Q: What surface of the target, a WYL domain-containing protein from Ammoniphilus, does this antibody Fv cover?
The target sequence is: MIRELRRYLSTGQLCEIIYLDQTDRISQRQVKLMSIKGDQVTAYCYTRRAIRSFYIANVLAVGPVTFKKEA
The starting heavy and light chains are: VH: EVQLVESGGGLVQPGGSLRLSCAASGFSSFLIKIHWVRQAPGKGLEWVGWILFGHDMTNYADSVKGRFTISADTSKNTAYLQMNSLRAEDTAVYYCARERGYDLYGYTSHLFFAYWGQGTLVTVSS VL: DIQMTQSPSSLSASVGDRVTITCRASQDISSYLAWYQQKPGKAPKLLIYSADTLQSGVPSRFSGSGSGTDFTLTISSLQPEDFATYYCQQDERTPLTFGQGTKVEIK

Modelled complex:
């Protein structure tokens, strides 16, 4: 996981993450990564239109914006 | 069709251990949480915890944390509830339950239960 | 933790009656509320989710309403198969919590 996140951070490429939040919900978010510090990644979240920090352990998947979600 | 089948219930002494199974079928296990919910005889429903298939992520109610462990075998589509240090107040019918699935936008899961097993009885008695 | 309080704890009604059950949350849960029906010896069955959305296969005599902290389940014309215990559940966050139940009995 962290290797993939570092790759998107270094390239500035827009990516999609699947994230388990503090309410125990899973959501898909379109983000541009800004920094990685300790156990967290900071990103601009286009889905929420705000800067958010994500626990790396709760990032369930990461892929390019063309990444297809499955039901 | 989605189906959930619990097994492994029975009579156990206080301080004992028991392992329940929840065999699931009719759906993909990726990004699906299986929950355990229990109901003491003549009482209401109590959420116990969940496991996320495909990841070793769990959460537990405070009443069972440190005594119960939820695990899964994704290849068998089966979740397990390992119950240790059992107490009389753990006597209940134990259900496994699954969420309905994902929303159309935002790929957001829900925490209400569209699918339930029929339950398995655990009796903790001297 | 979010506490859920149902009212009444039990009621007696006749076939054809309108039945109303209420559920109150200890804090704002928006519309993250589900209703279940449970018959003796059976697992709960989902009736309503998101406060007011009828689950597939549930008869239209069941309806839900409310948001925030106060919620209502209504059975517009009680049928013989509706004698059961009903539970509300908040699904805003874990720990997931249920109301204590409302037993609907035949008069």
């Amino acid at each position: 996981m962290i290797r993939e996140l570092r790759r998107y951070l270094s390239t500035g490429q827009l990516c999609e993450i699947i994230y388990l939040d503090q309410t125990d919900r899973i959501s898909q978010r379109q983000v541009k990564l800004m920094s990685i510090k300790g156990d967290q990644v900071t990103a601009y979240c286009y889905t929420r239109r705000a800067i958010r920090s994500f626990y790396i352990a709760n990032v369930l998947a990461v892929g390019p914006v063309t990444f297809k979600k499955e039901a | 069709e989605v189906q959930l089948v619990e097994s492994g219930g029975g009579l156990v002494q206080p301080g004992g251990s028991l392992r329940l199974s929840c065999a699931a079928s009719g759906f993909s296990s990726f990004l699906i949480k299986i929950h355990w919910v229990r109901q003491a005889p003549g009482k209401g429903l109590e959420w116990v915890g969940w496991i996320l298939f495909g990841h070793d992520m769990t959460n537990y109610a405070d009443s069972v944390k440190g005594r119960f462990t939820i695990s899964a075998d994704t290849s068998k589509n089966t979740a397990y509830l390992q119950m240790n240090s059992l107490r009389a107040e753990d006597t209940a019918v134990y259900y496994c339950a699954r969420e309905r699935g994902y929303d159309l936008y935002g790929y957001t899961s829900h925490l209400f239960f569209a699918y339930w097993g029929q339950g398995t009885l655990v009796t903790v008695s001297s | 933790d979010i506490q859920m309080t149902q009212s009444p704890s039990s009621l007696s009604a006749s076939v054809g009656d309108r039945v109303t059950i209420t559920c109150r949350a200890s804090q704002d849960i928006s519309s993250y509320l589900a209703w279940y029906q449970q018959k003796p010896g059976k697992a709960p069955k989902l009736l309503i989710y998101s406060a007011d959305t009828l689950q597939s296969g549930v008869p239209s005599r069941f309806s839900g309403s409310g948001s925030g902290t106060d919620f209502t389940l209504t059975i517009s014309s009680l049928q013989p198969e509706d004698f059961a215990t009903y539970y509300c559940q908040q699904d805003e966050r874990t720990p997931l919590t249920f109301g204590q139940g409302t037993k609907v009995e035949i008069k």

A: It covers a loop carrying Thr23, the strand from Asp24 to Gln28, and a hydrophobic patch of Ile18, Leu20, Ile26 and Leu60. All structures and outcomes here are computed, and none is measured. Numbering runs sequentially along each chain. Binder residues are marked heavy or light, and unmarked ones are the target's. Each variant is compared with the parent, the best design so far.

Q: What does heavy G106L with light Y32F+R93T do? Heavy Gly106 grazes Gln28, light Tyr32 lies against Arg25, and light Arg93 meets Thr23.

A: Predicted binding is far weaker, and the parent stays. The variant has no reliable placement on the target, so the contacts cannot show which replacement is responsible.

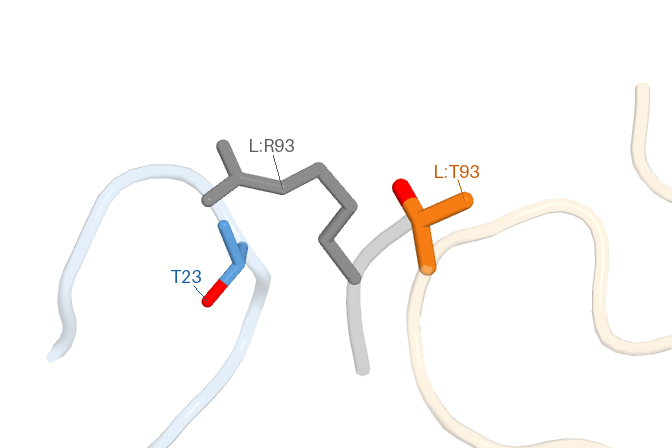
Light R93T is shown beside Thr23, with the old side chain gray, the new one orange and the target blue. Throughout, dashed lines are the polar contacts of just the one model drawn; the text goes by what most predictions agree on, which may be fewer bonds.

Q: How about heavy L111A with light R93S? The leucine rests on Arg25 and the arginine on Thr23.

A: This ranks worse and is dropped. Its position is again uncertain. Both side chains get shorter, which may remove support around the target's loop.

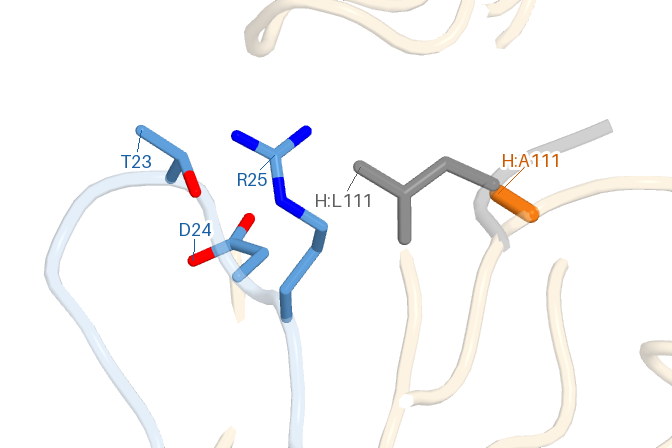
Heavy L111A is shown with Thr23, Asp24 and Arg25.

Q: Heavy Met57, in CDR-H2, sits against Leu20. What happens with heavy M57R?

A: Computed binding goes up, and this becomes the parent. The arginine hydrogen-bonds to Asn58 and the backbone of Ala57. Its long side chain reaches polar partners that methionine cannot satisfy, which probably outweighs the lost Leu20 contact.

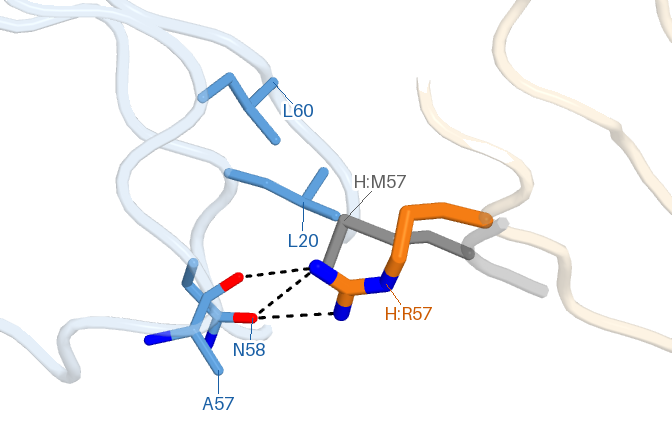
Heavy M57R is shown with Leu20, Ala57, Asn58 and Leu60.

Q: And heavy Y102L+Y105R, in CDR-H3? The first tyrosine contacts Ile26, while the second brushes Gln28.

A: Predicted affinity is about the same, so the parent stays. The leucine only skims Ile26, and the arginine finds no lasting partner. Neither ring seems essential.

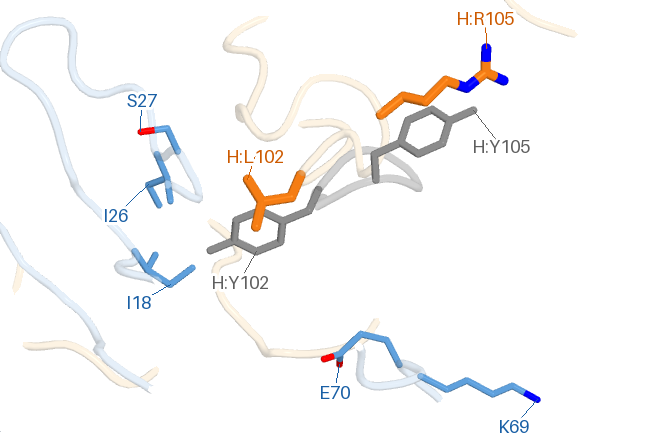
Heavy Y102L+Y105R is shown with Ile18, Ile26, Ser27 and Lys69.

Q: Heavy His55 leans on Leu60, and heavy Leu104 has no consistent target contact. What about heavy H55Y+L104P?

A: The pair is predicted to bind better and is carried forward. The tyrosine covers Leu60 and hydrogen-bonds to its backbone, while heavy Leu52 loses touch with that residue. The proline stays off the target but may stiffen CDR-H3. Either replacement could account for the gain.

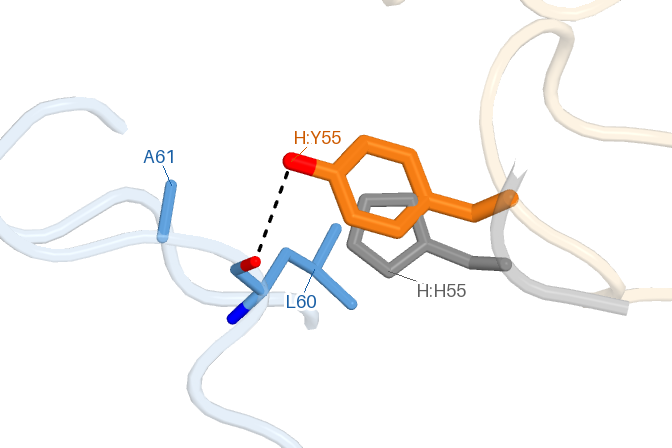
Heavy H55Y is shown with Leu60 and Ala61.

Q: What does heavy Y102M do, where the tyrosine rests on Ile26?

A: Computed binding holds level, and the parent is kept. Methionine reaches both Ile26 and Ser27, but heavy Ser109 loses a backbone hydrogen bond to Arg25. These changes may offset each other.

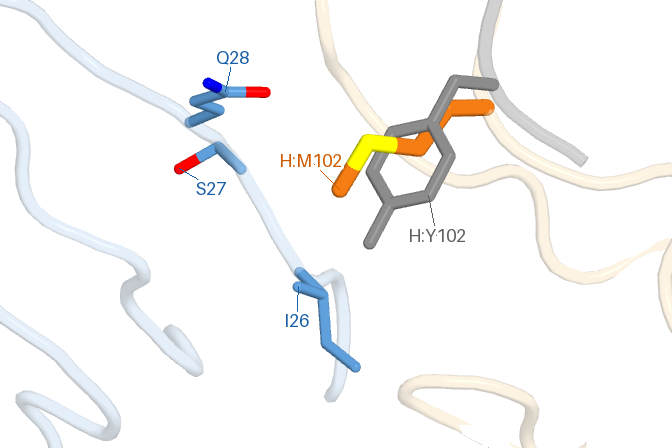
Heavy Y102M is shown with Ile26, Ser27 and Gln28.

Q: What about heavy Y102M+G106T+S109T? The tyrosine touches Ile26 and the glycine grazes Gln28. The serine bonds to Arg25 through its own backbone, and lies on Ile26, bonding to that residue's backbone through both main chain and hydroxyl.

A: This ranks better and becomes the parent. Heavy Met102 lies against Ser27 and Gln28, and heavy Thr106 brushes Arg48. Heavy Thr109 keeps the Ile26 contacts without the Arg25 bond. Heavy Tyr55 loses its hydrogen bond, and heavy Leu111 loses a contact with Asp24. Since heavy Y102M alone is neutral, the gain probably involves one or both threonines, whose branched side chains may steady an extended backbone.

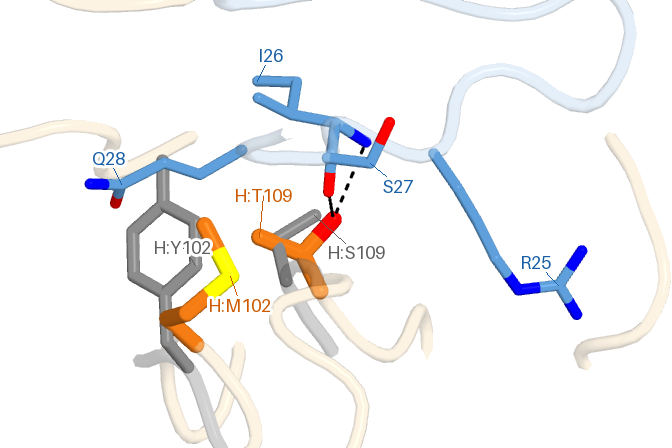
Heavy Y102M+S109T is shown along the strand from Arg25 to Gln28.

Q: Heavy Thr109 holds Ile26, and heavy Leu111 rests on Arg25. How does heavy T109N+L111I fare?

A: Predicted affinity is lower, so it is set aside. Isoleucine still meets Arg25. Asparagine keeps the main-chain pairing and adds a backbone bond to Arg25, but its side chain makes no hydrogen bond to Ile26. That loss may matter, as may the altered shape at heavy 111.

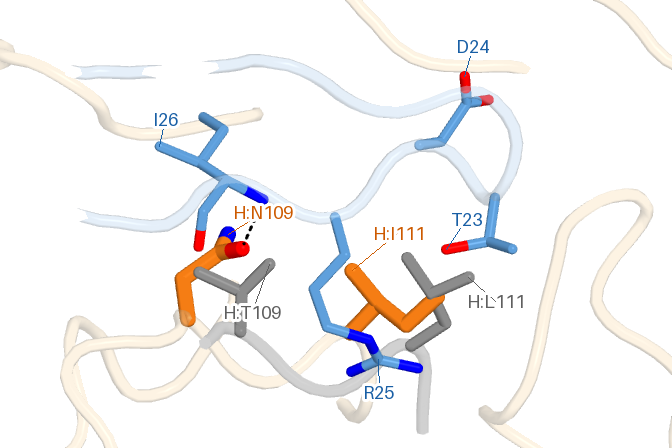
Heavy T109N+L111I is shown with Asp24, Arg25 and Ile26.

Q: And heavy Y55H+R57H? Both current residues touch Leu60, and the arginine also bonds to Ala57 and Asn58.

A: Computed binding goes down sharply, with no dependable bound arrangement, and the parent stands. Earlier parents accommodate heavy His55, so suspicion falls on heavy His57, which may be too short to reach the arginine's partners. Its effect is not isolated, though.

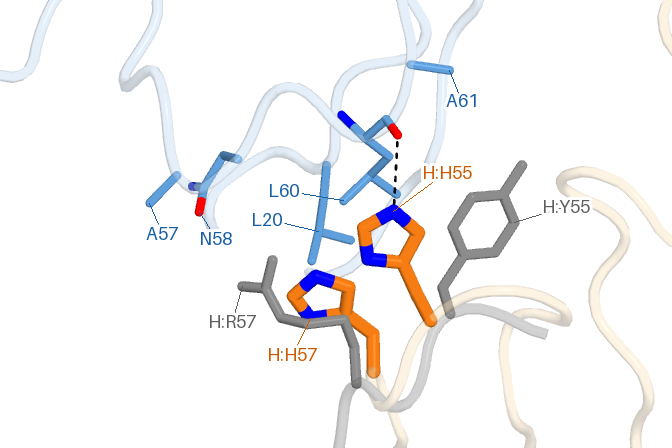
Heavy Y55H+R57H is shown with Ala57, Asn58 and Leu60.

Q: Heavy Leu52 and heavy Thr109 both contact Ile26. What comes of heavy L52I+T109L?

A: It ranks far worse and is discarded. Yet the isoleucine adds Leu20, heavy Leu31 reaches Leu60, and heavy Leu111 reaches Asp24. Heavy Leu109 keeps the main-chain pairing but has no hydroxyl for the backbone of Ile26. Extra packing may not repay that missing bond, although the isoleucine could also be at fault.

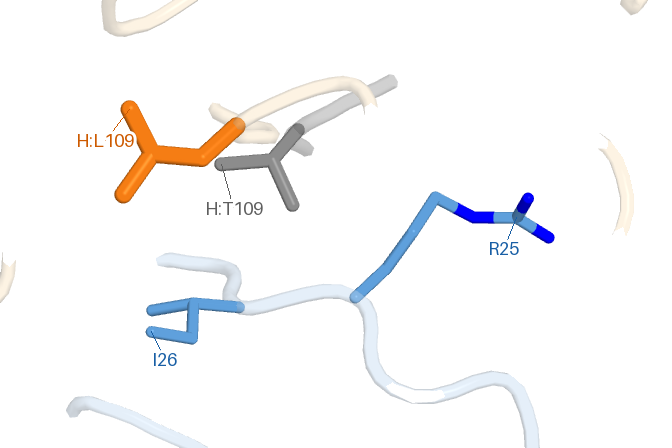
Heavy T109L is shown with Arg25 and Ile26.

Q: What about heavy F113L, where the phenylalanine makes no regular contact with the target?

A: Predicted binding is essentially unchanged, and the parent stays. Leucine also remains clear of the target, which probably explains the indifference.

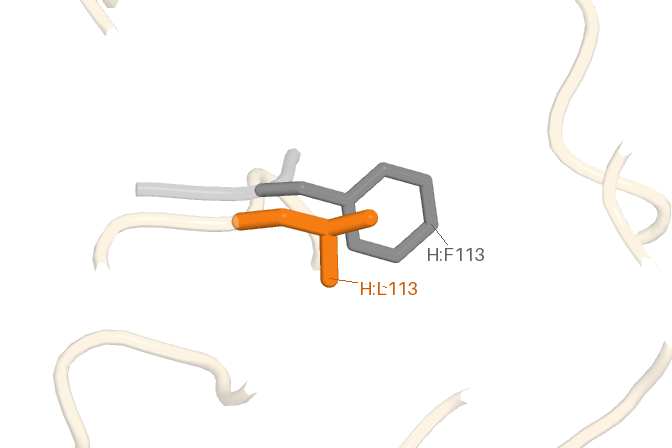
Heavy F113L is shown, with no target residue near enough to draw.

Q: How does heavy T109D+L111D do, replacing the threonine on Ile26 and the leucine on Arg25?

A: It is predicted to bind far worse and is not kept. Heavy Asp109 preserves the Ile26 contacts, and heavy Asn59 gains packing against Asp24. Heavy Asp111, however, leaves Arg25 and only grazes Asp24. Lost hydrophobic cover and new negative charge near the target's aspartate are plausible causes.

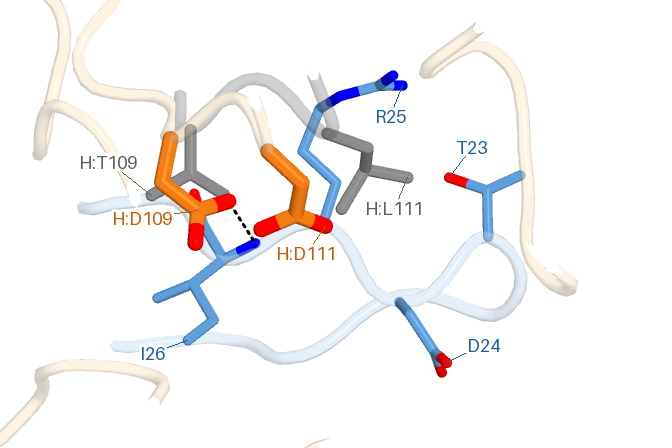
Heavy T109D+L111D is shown with Asp24, Arg25 and Ile26.

Q: And heavy Y55R+M102Y+T109S? The tyrosine covers Leu60, the methionine touches Ser27 and Gln28, and the threonine holds Ile26.

A: Predicted binding is weaker, leaving the parent in place. Heavy Arg55 bonds to the backbone of Leu60 but no longer packs against it. Heavy Tyr102 returns to Ile26, heavy Ser109 keeps the threonine's contacts, and heavy Leu111 picks up Asp24. Losing the ring on Leu60 may be costly, but the two reversions could contribute.

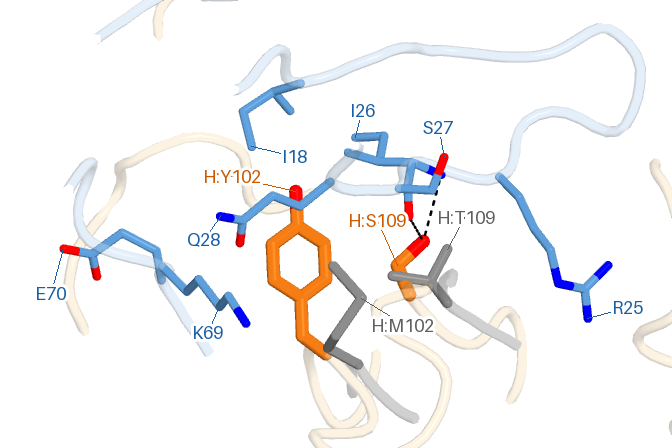
Heavy M102Y+T109S is shown with Ile18 and the strand from Arg25 to Gln28.

Q: Heavy Lys33 and light Thr94 hydrogen-bond to Asp24, at its backbone and side chain respectively, and heavy Tyr107 pairs with Gln28. What does heavy K33R+Y107T with light T94Y do?

A: Predicted affinity is much lower, so the parent remains. Heavy Arg33 keeps its bond, heavy Thr107 adds one to the backbone of Gln28, and heavy Tyr55 regains its bond to Leu60. Light Tyr94 touches Asp24 without bonding to it, while heavy Trp50 loses Leu20 and light Arg93 loses Thr23. Larger side chains may be crowding the site around Asp24.

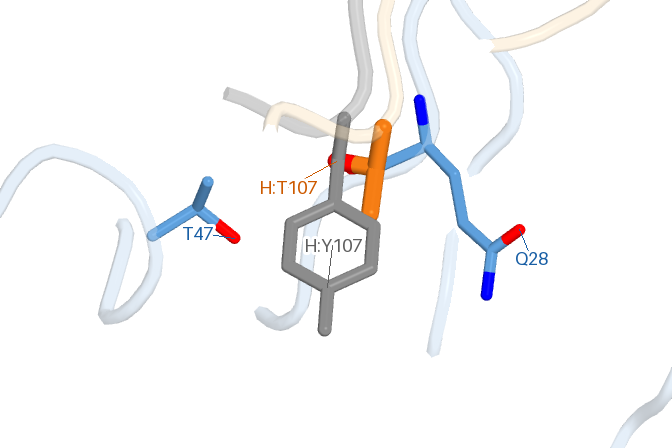
Heavy Y107T is shown with Gln28 and Thr47.

Q: Heavy Thr108 lies against Arg25 and Ser27 and hydrogen-bonds to Arg48. What happens with heavy T108G?

A: This single replacement ranks far worse and is dropped. No trustworthy complex emerges. Glycine removes the side chain behind those contacts and probably loosens the segment that pairs with the target's strand.

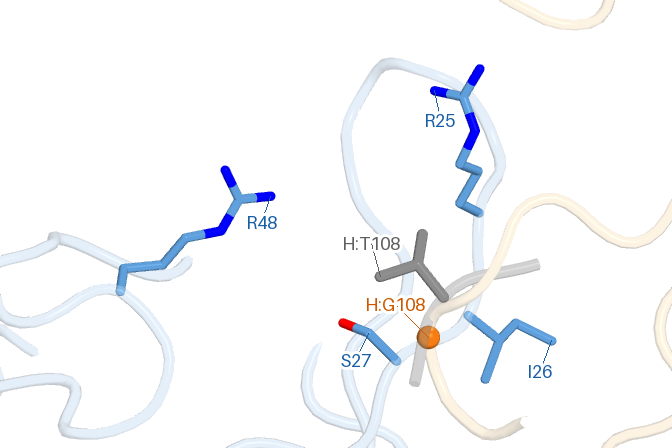
Heavy T108G is shown with Arg25, Ile26, Ser27 and Arg48.

Q: What about light R93H+T94Y, where the arginine meets Thr23 and the threonine bonds to Asp24?

A: Computed binding goes down steeply, and the parent is retained. The histidine has no stable target contact, and the tyrosine again touches Asp24 without a hydrogen bond. A small hydroxyl side chain seems to suit light 94, though the tyrosine never appears alone.

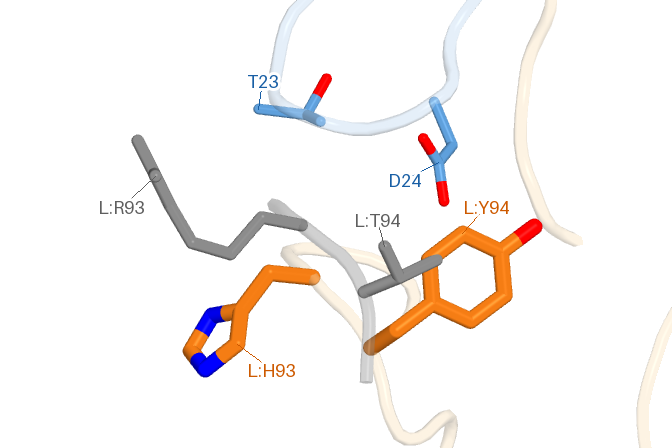
Light R93H+T94Y is shown with Thr23 and Asp24.

Q: Light Glu92 bonds to Arg25 through its own backbone. How does light E92D fare?

A: It ranks about the same, so the parent stays. Aspartate makes the same backbone bond, which probably depends little on side-chain length.

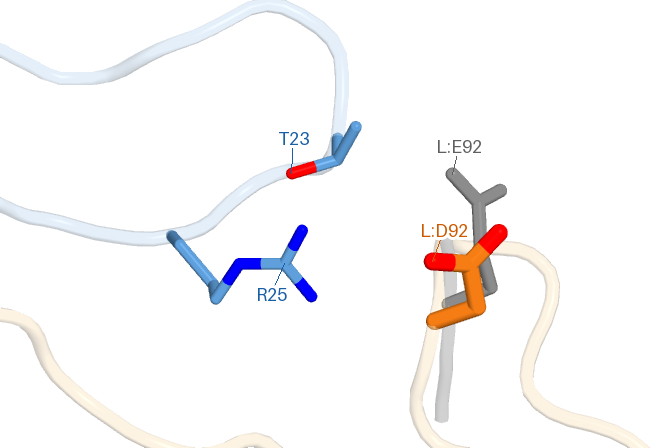
Light E92D is shown with Thr23 and Arg25.

Q: Which design is best overall?

A: It is the one with heavy H55Y+M57R+Y102M+L104P+G106T+S109T and the original light chain. It is predicted to bind far better than the start, though confidence in its interface is only moderate.
Its sequence is: VH: EVQLVESGGGLVQPGGSLRLSCAASGFSSFLIKIHWVRQAPGKGLEWVGWILFGYDRTNYADSVKGRFTISADTSKNTAYLQMNSLRAEDTAVYYCARERGMDPYTYTTHLFFAYWGQGTLVTVSS VL: DIQMTQSPSSLSASVGDRVTITCRASQDISSYLAWYQQKPGKAPKLLIYSADTLQSGVPSRFSGSGSGTDFTLTISSLQPEDFATYYCQQDERTPLTFGQGTKVEIK

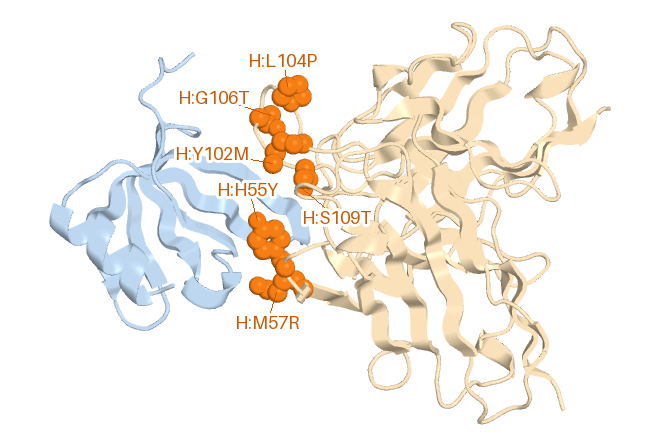
The final complex is shown with the target pale blue, the binder pale orange and the changed side chains as orange spheres.

Q: What does this target want from a binder?

A: The predictions favor a CDR-H3 that pairs with the target's strand, through the backbones of heavy Tyr107 at Gln28 and heavy Thr109 at Ile26. A small hydroxyl side chain appears to suit heavy 109, and heavy Thr108 ties together Arg25, Ser27 and Arg48.

Asp24 takes hydrogen bonds from heavy Lys33, heavy Trp50, heavy Asn59 and light Thr94. Arg25 is cradled by heavy Leu111 and light Tyr32, with backbone bonds from light 91 and 92, and light Arg93 covers Thr23. On the hydrophobic patch, the favored design keeps heavy Leu31 and heavy Leu52 and puts an aromatic ring at heavy 55. Beside it, heavy 57 benefits from arginine's long reach to Ala57 and Asn58.

Heavy 102, 105 and 113 and light 92 tolerate the replacements tried. The predictions argue most clearly against glycine at heavy 108. With less certainty, because these come in combinations, they disfavor histidine at heavy 57, larger or acidic residues at heavy 109, small or acidic ones at heavy 111, shorter ones at light 93, and a bulky ring at light 94.